# Replacements in a minibinder against a capsule biosynthesis phosphatase

The target was a CpsB/CapC family capsule biosynthesis tyrosine phosphatase from Lactobacillaceae, or possibly one domain of it.

Target sequence: MTLVDIHCHILPGIDDGSKDWKTSLKLARDAVKDGVTHAVCTPHTLNGRYLNHKEDVIKLTDEYQERLKEAGIPLTVFPGQEVRISGDLPKALEDDDILFLDEDGRYMLLEFPSDDV

Starting binder: RPLLGGGTLVVEIDPEEEDDDDFLDLRIALADRAGAERVRDHLERNFPDYDIEDVTVDDDARTIRFRLRRRR

Computed backbone of the complex, before any changes:
């Protein structure tokens, strides 16, 4: 059975989710234990605190996949972003610096400030 | 089926309006339809070079489409 997590902060050292590879691997084991087979890694970006460019997330996600394989953890990971709506977003879209949840580039994870939602 | 948090929504960016490459279509999936006015306000604030040209409720009222036109 396939279960996809489309919103998780499991990449190490780039936002407030995971601090290191040891933690990231533990989070992956926990996800597999919960039945997750595929995960889109969605670190925070454009929120004034974190700026995680598309290429950097891709590189780190590729490294995460290699480490998962080496550790025998059966989780498939994909690069993504949790993008804060901000004045920088239109330019990031124009510059192709946004990762989407899907391969066709149709769906994105968009964060709104907590005082509005 | 992960639940998206209160401040984070899945948004569809629809590229099908390519004949006028100044348009950006955003379609909000079924995370929180109650916040449509707040989304509109955020789009106006954060996309100052765009006008919201159209706001429509999709067929079964499960999504809201915002069509933004780039202001020149």
């Amino acid at each position: 059975m396939t279960l996809v997590d489309i919103h998780c902060h499991i990449l190490p050292g780039i936002d407030d989710g995971s601090k290191d590879w040891k933690t990231s691997l533990k989070l992956a084991r926990d996800a597999v234990k919960d039945g997750v087979t595929h995960a889109v890694c969605t670190p925070h970006t454009l929120n004034g605190r974190y700026l995680n460019h598309k290429e950097d997330v891709i590189k780190l996600t590729d490294e995460y996949q290699e480490r998962l394989k080496e550790a025998g953890i059966p989780l498939t990971v994909f690069p993504g972003q949790e993008v804060r709506i901000s004045g920088d977003l239109p330019k990031a879209l124009e510059d192709d610096d946004i990762l989407f949840l899907d391969e066709d580039g149709r769906y994105m994870l968009l964060e709104f400030p907590s005082d509005d939602v | 089926r992960p639940l998206l948090g209160g401040g984070t929504l899945v948004v569809e960016i629809d590229p099908e309006e390519e004949d006028d490459d100044d348009f950006l279509d955003l379609r909000i999936a079924l995370a929180d339809r109650a916040g449509a006015e707040r989304v509109r306000d955020h789009l106006e604030r954060n996309f100052p070079d765009y006008d919201i040209e159209d706001v429509t409720v999709d067929d079964d009222a499960r999504t809201i489409r915002f069509r933004l036109r780039r202001r020149r």

Every structure and binding outcome here came from computational prediction, not measurement.

## L4N and V11A

The first candidate altered binder loop residue L4 and first-strand residue V11, whose partners were unknown because the starting design could not be placed reliably on the target. The pair was computed to be unfavorable. Placement remained uncertain, so no contacts explained the result.

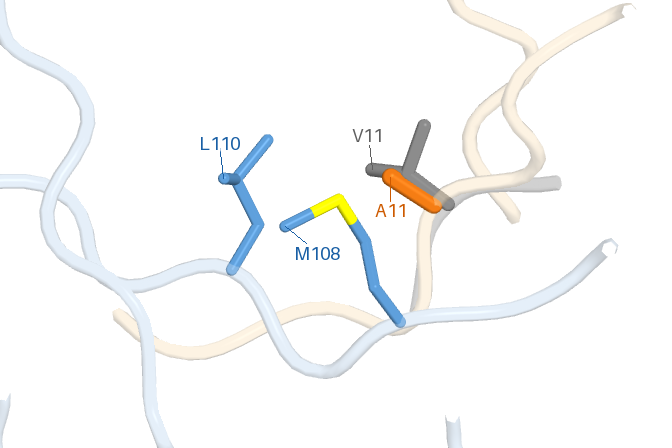
V11A near target M108 and L110, with the old side chain gray, the new one orange and target residues blue. Only one of the repeated predictions is pictured each time, with dashes for its possible hydrogen bonds; only those that persist from model to model count as bonds in the text.

## G6P and P15R

Again from the starting design, loop residue G6 became proline and first-strand residue P15 became arginine. This candidate was computed to be favorable and became the running best. The binder now had a defined position, with R15 grazing target L93 and P6 lacking a consistent partner. Stiffening the loop or freeing the strand of a proline may have helped.

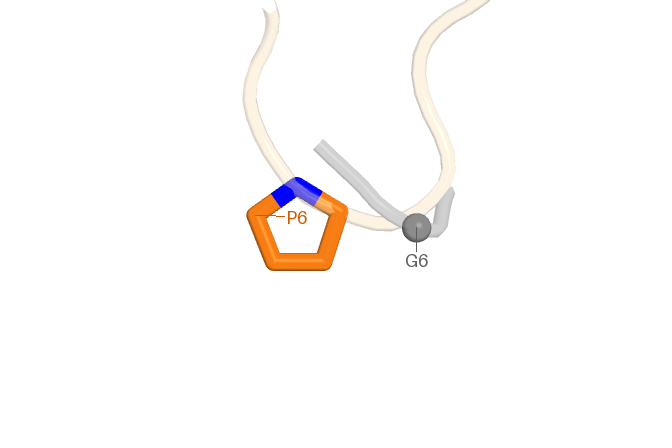
G6P, with no target residue near enough to draw.

## T8S and N46L

First-strand T8 had packed against target H7, E82, L109 and E111 and hydrogen-bonded to E82. Helix residue N46 had touched target I85 and S86, with a backbone hydrogen bond to G87. Replacing both was computed to be unfavorable. S8 kept only the E82 interactions, while L46 traded S86 for target P113. Threonine's methyl group probably supplied useful packing, though either replacement could have been responsible.

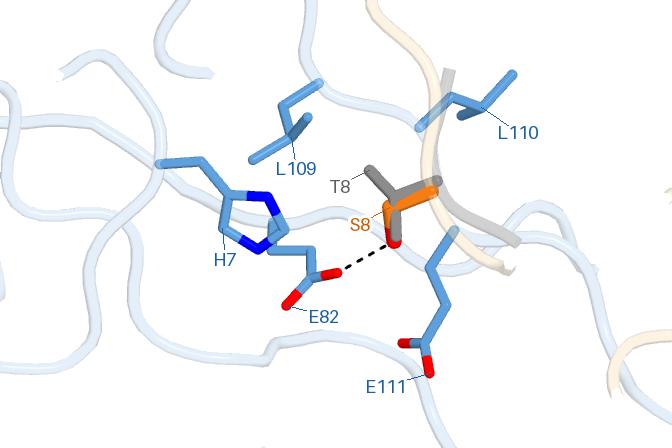
T8S with target H7, E82, L109, L110 and E111.

## R70Y

R70, in the binder's fourth strand, had lightly touched target E94. Tyrosine there was computed to be unfavorable. It found no lasting contact, although binder I28 gained one with target F112. Removing a positive charge near glutamate was a plausible cost.

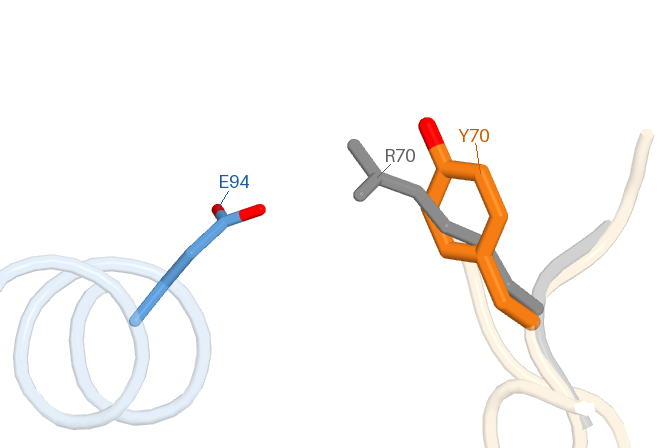
R70Y with target E94.

## F47L

Binder loop residue F47 had rested on target I85, S86, L89 and P90. Leucine was computed to be favorable and joined the running best. It touched only I85 and P90, and binder T8 lost target E111. The contacts did not explain the gain, though a smaller hydrophobic side chain may have fitted with less strain.

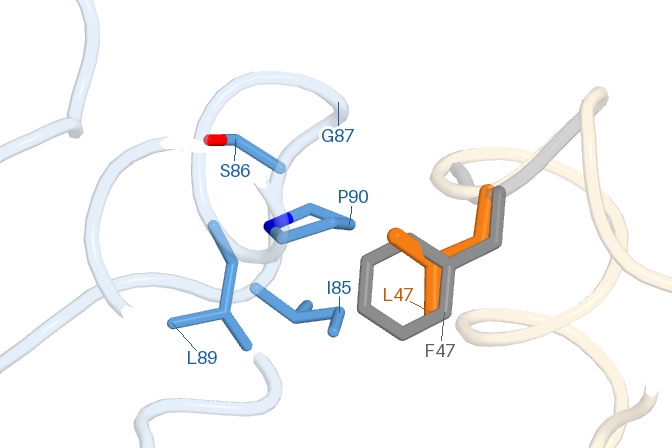
F47L with target I85, S86, L89 and P90.

## N46L

This time helix residue N46, which lay against target I85 and S86, was replaced alone. The result was computed to be unfavorable. L46 kept the backbone bond to target G87 but packed against P113 instead, and binder L43 also lost I85. Leucine apparently disturbed how the helix sat on that loop.

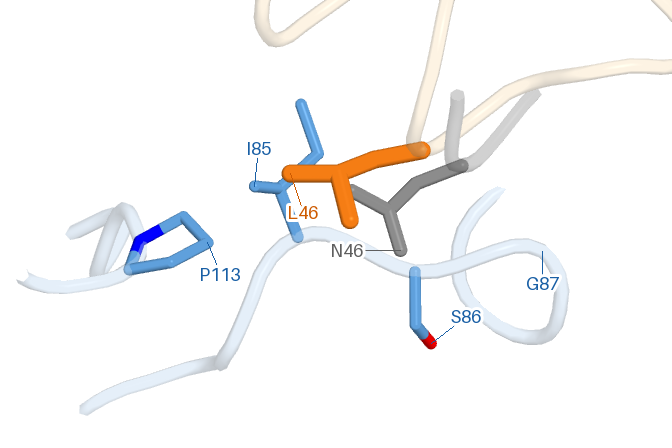
N46L with target I85, S86, G87 and P113.

## L26F and N46E

Second-strand L26 had only brushed target L110, while N46 had contacted target I85, S86 and G87. Computed to be favorable, both replacements entered the running best. F26 packed against target L89 and L110, and E46 retained I85 and the G87 backbone bond. Binder T8 regained target E111, and binder R70 formed a salt bridge with target E94. The larger ring probably filled hydrophobic space, but its effect was not separated from the glutamate's.

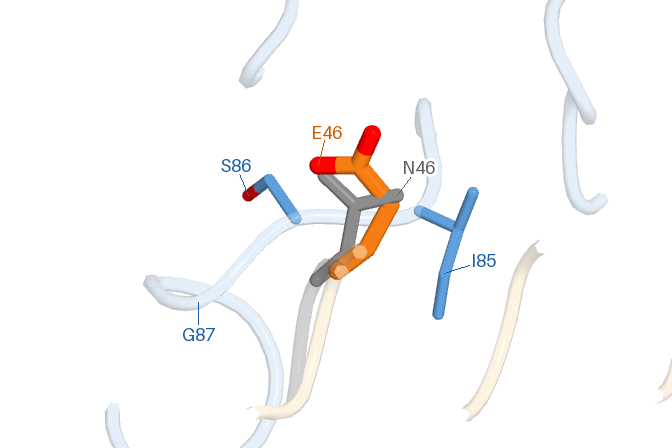
N46E with target I85, S86 and G87.

## V11A and V39I

Binder V11 had packed against target L110 and shared a backbone hydrogen bond with M108, while helix residue V39 had touched target F112. This candidate was computed to be strongly unfavorable. Both new residues kept those contacts, leaving the large drop poorly explained. Elsewhere, binder R45 lost its salt bridge to target D115, and binder E46 reached target P113.

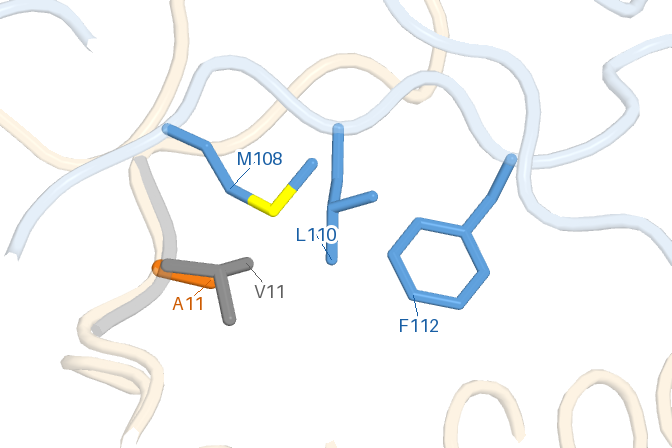
V11A with target M108, L110 and F112.

## G7L and I13V

Binder loop residue G7 had made a backbone hydrogen bond with target F112. First-strand I13 had made one with target R106 while packing against L93 and M108. Together the replacements were computed to be strongly unfavorable. Both bonds survived, but V13 exchanged L93 for target F100, and binder F26 lost target L89 and L110. The hydrophobic packing seemed to have loosened through one or both changes.

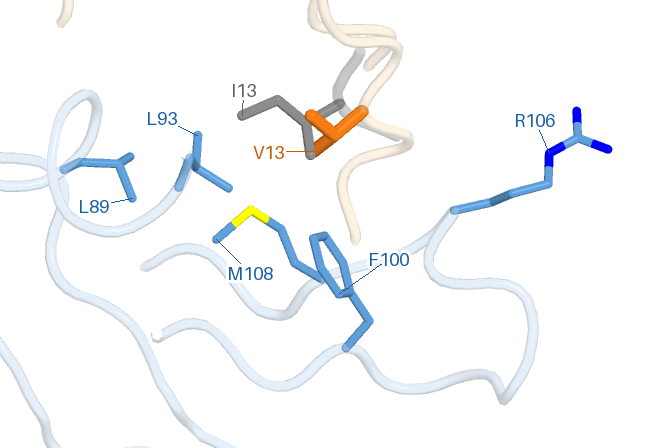
I13V with target L93, F100, R106 and M108.

## I13M

Methionine replaced binder I13, the partner of target L93 and M108. On its own, this was computed to be strongly unfavorable. M13 kept M108 and the backbone bond but touched target F100 in place of L93. Binder R15, L24 and F26 lost target L93, P90 and L89 respectively, and binder D21 approached the like-charged target E94. Hydrophobicity alone appeared insufficient, and isoleucine's branched shape probably mattered.

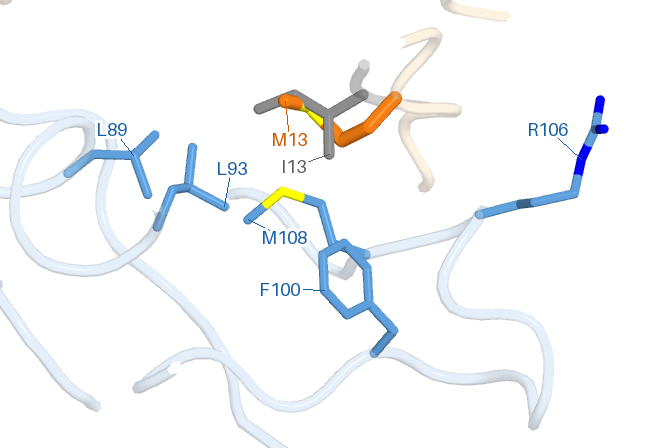
I13M with target L89, L93, F100 and M108.

## L4N and I13V

Binder L4 had skimmed target H7 and L109, and binder I13 had bridged target L93 and M108. The combination was computed to be strongly unfavorable. N4 made only faint contact with target D115, while V13 kept M108 and its backbone bond but lost L93. Valine, one carbon smaller, may have lacked the reach, though L4N could also have contributed.

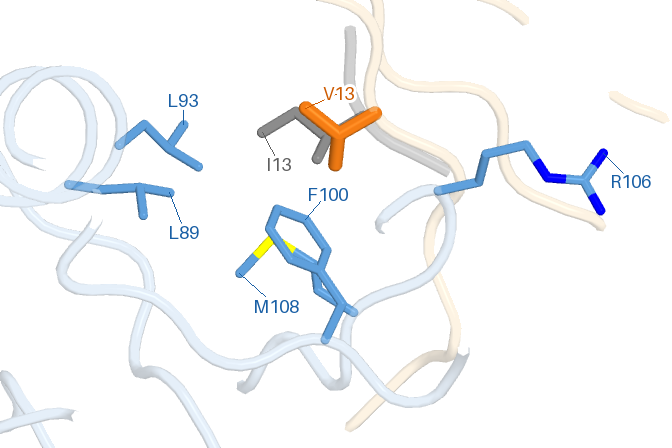
I13V with target L93, R106 and M108.

## L9N and L47F

First-strand L9 had packed against target F112 and bonded to the backbone of L110, while binder L47 had touched target I85 and P90. Changing both was computed to be strongly unfavorable. N9 kept the bond but lost F112, F47 recovered its earlier contacts, and the salt bridges from binder R45 and R70 disappeared. Phenylalanine at 47 had carried a smaller penalty earlier, suggesting an added cost from the polar asparagine.

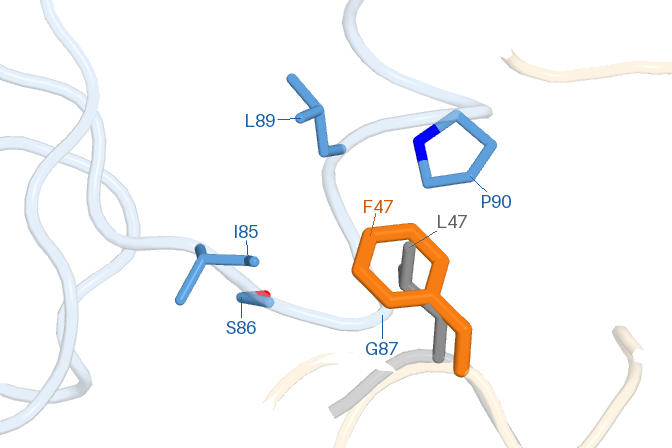
L47F with target I85, S86, L89 and P90.

## V11A

Binder V11, which lay against target L110 and paired with the M108 backbone, was now shortened alone. Alanine was computed to be strongly unfavorable. Its local contacts persisted, but the binder shifted: its V39 and H42 left target F112 and its R15 left target L93, while its L24 and Y50 found new partners. Valine's bulk probably helped seat the whole binder.

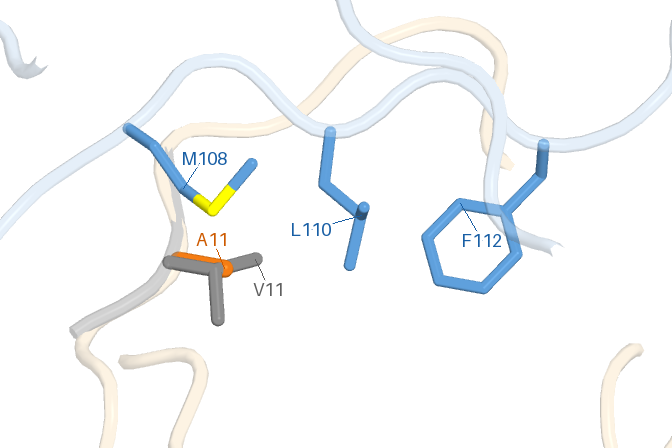
V11A with target M108, L110 and F112.

## I13Y and R15K

Binder I13 and R15 had both leaned on target L93, with I13 also touching M108. Their replacement was computed to be strongly unfavorable. Y13 packed against target L93 and F100 but lost M108, and K15 hydrogen-bonded to the backbone of target D104. The binder moved, losing its F26 and V39 packing and bringing its R27 near the positive target R106. Tyrosine may have been too bulky, though it was not tested alone.

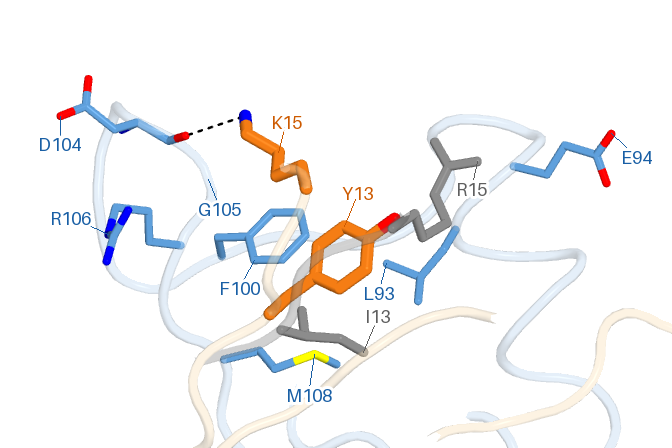
I13Y and R15K with target L93, F100, D104, R106 and M108.

## L43Y and L47F

Binder helix residue L43 had packed against target I85 and F112, and binder L47 against I85 and P90. The two aromatic replacements were computed to be strongly unfavorable. No reliable binding arrangement remained, so crowding around I85 was only a possible explanation.

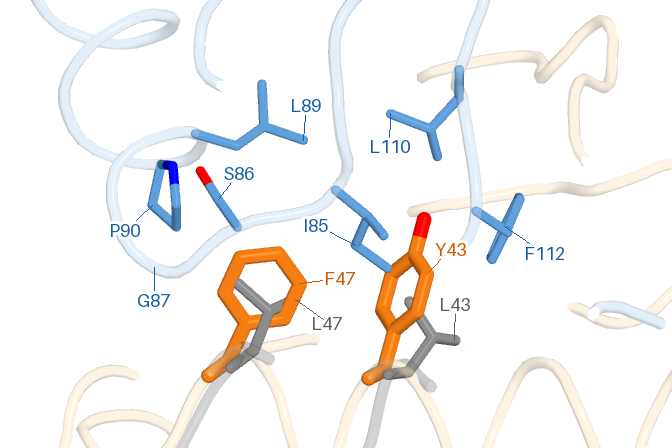
L43Y and L47F with target I85, P90 and F112.

## L9V and I13S

Along the binder's first strand, L9 had contacted target F112, and I13 target L93 and M108. This pair was computed to be strongly unfavorable. The binder could no longer be placed with confidence, perhaps because two hydrophobic supports had shrunk at once.

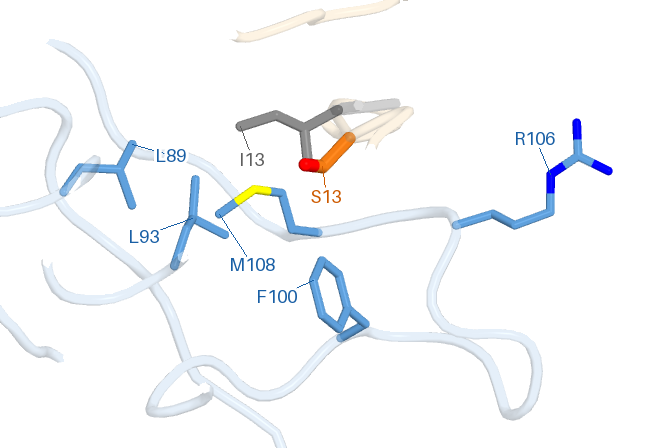
I13S with target L93, F100 and M108.

## I13S and E46V

Serine replaced binder I13 beside target L93 and M108, and valine replaced binder E46, which had contacted target I85 and G87. The outcome was computed to be strongly unfavorable, with no dependable placement. Lost hydrophobic packing at 13 or valine's poor fit to helices could have contributed.

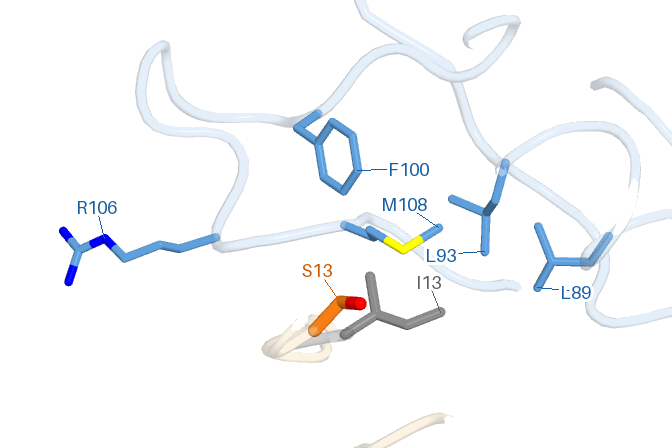
I13S with target L89, L93, R106 and M108.

## V11A and I13V

This candidate trimmed binder V11 and I13, which together had covered target L93, M108 and L110. It was computed to be strongly unfavorable. Both backbone bonds held, but V13 exchanged L93 for target F100 and the binder shifted. Despite some new contacts, binder E12, F26 and V39 lost packing with target R106, L89 and F112 respectively. Backbone pairing alone seemed unable to hold the binder in position.

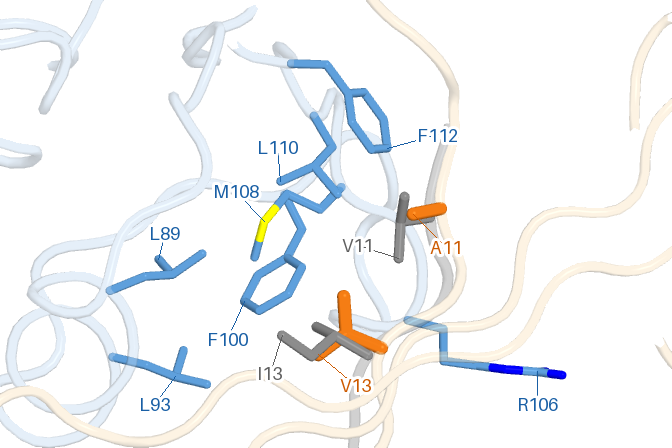
V11A and I13V with target L93, F100, M108 and L110.

## The resulting design

The overall best carried G6P, P15R, L26F, N46E and F47L. Its binding was computed to be far more favorable than the starting design's, with a confidently predicted interface.

Final binder: RPLLGPGTLVVEIDREEEDDDDFLDFRIALADRAGAERVRDHLERELPDYDIEDVTVDDDARTIRFRLRRRR

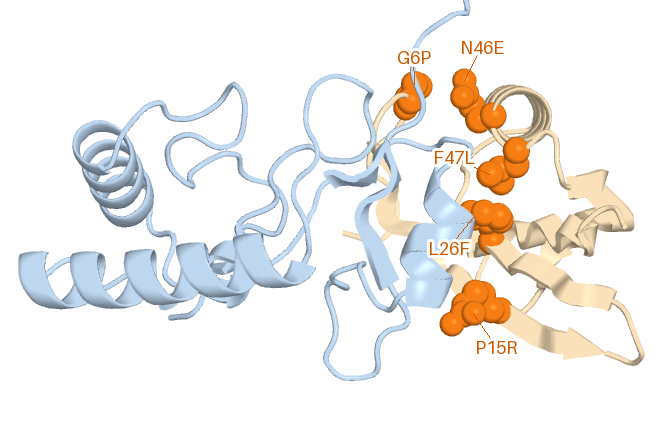
The whole final complex, with the target pale blue, the binder pale orange and side chains that differ from the start as orange spheres.

## What this target wanted from a binder

The predictions favored an extended segment pairing with the target backbone, from binder G7, L9, V11 and I13 to target F112, L110, M108 and R106 respectively. Branched hydrophobic side chains accompanied those bonds. Single replacements supported valine at 11 and isoleucine at 13, whereas support for threonine at 8 and leucine at 9 came only from paired changes.

Around that strand, the favored design covered target I85, L89, P90, L110 and F112 with hydrophobic residues, including binder F26, V39, L43 and L47. Leucine was preferred to phenylalanine at 47, and phenylalanine at 26 was favored together with glutamate at 46. Binder R45 and R70 supplied positive charges opposite target D115 and E94, while P6 and R15 had arrived jointly with a defined placement.

The predictions disfavored alanine at binder position 11, every tested departure from isoleucine at 13, leucine at 46, tyrosine at 70, and aromatic rings at 43 and 47 together.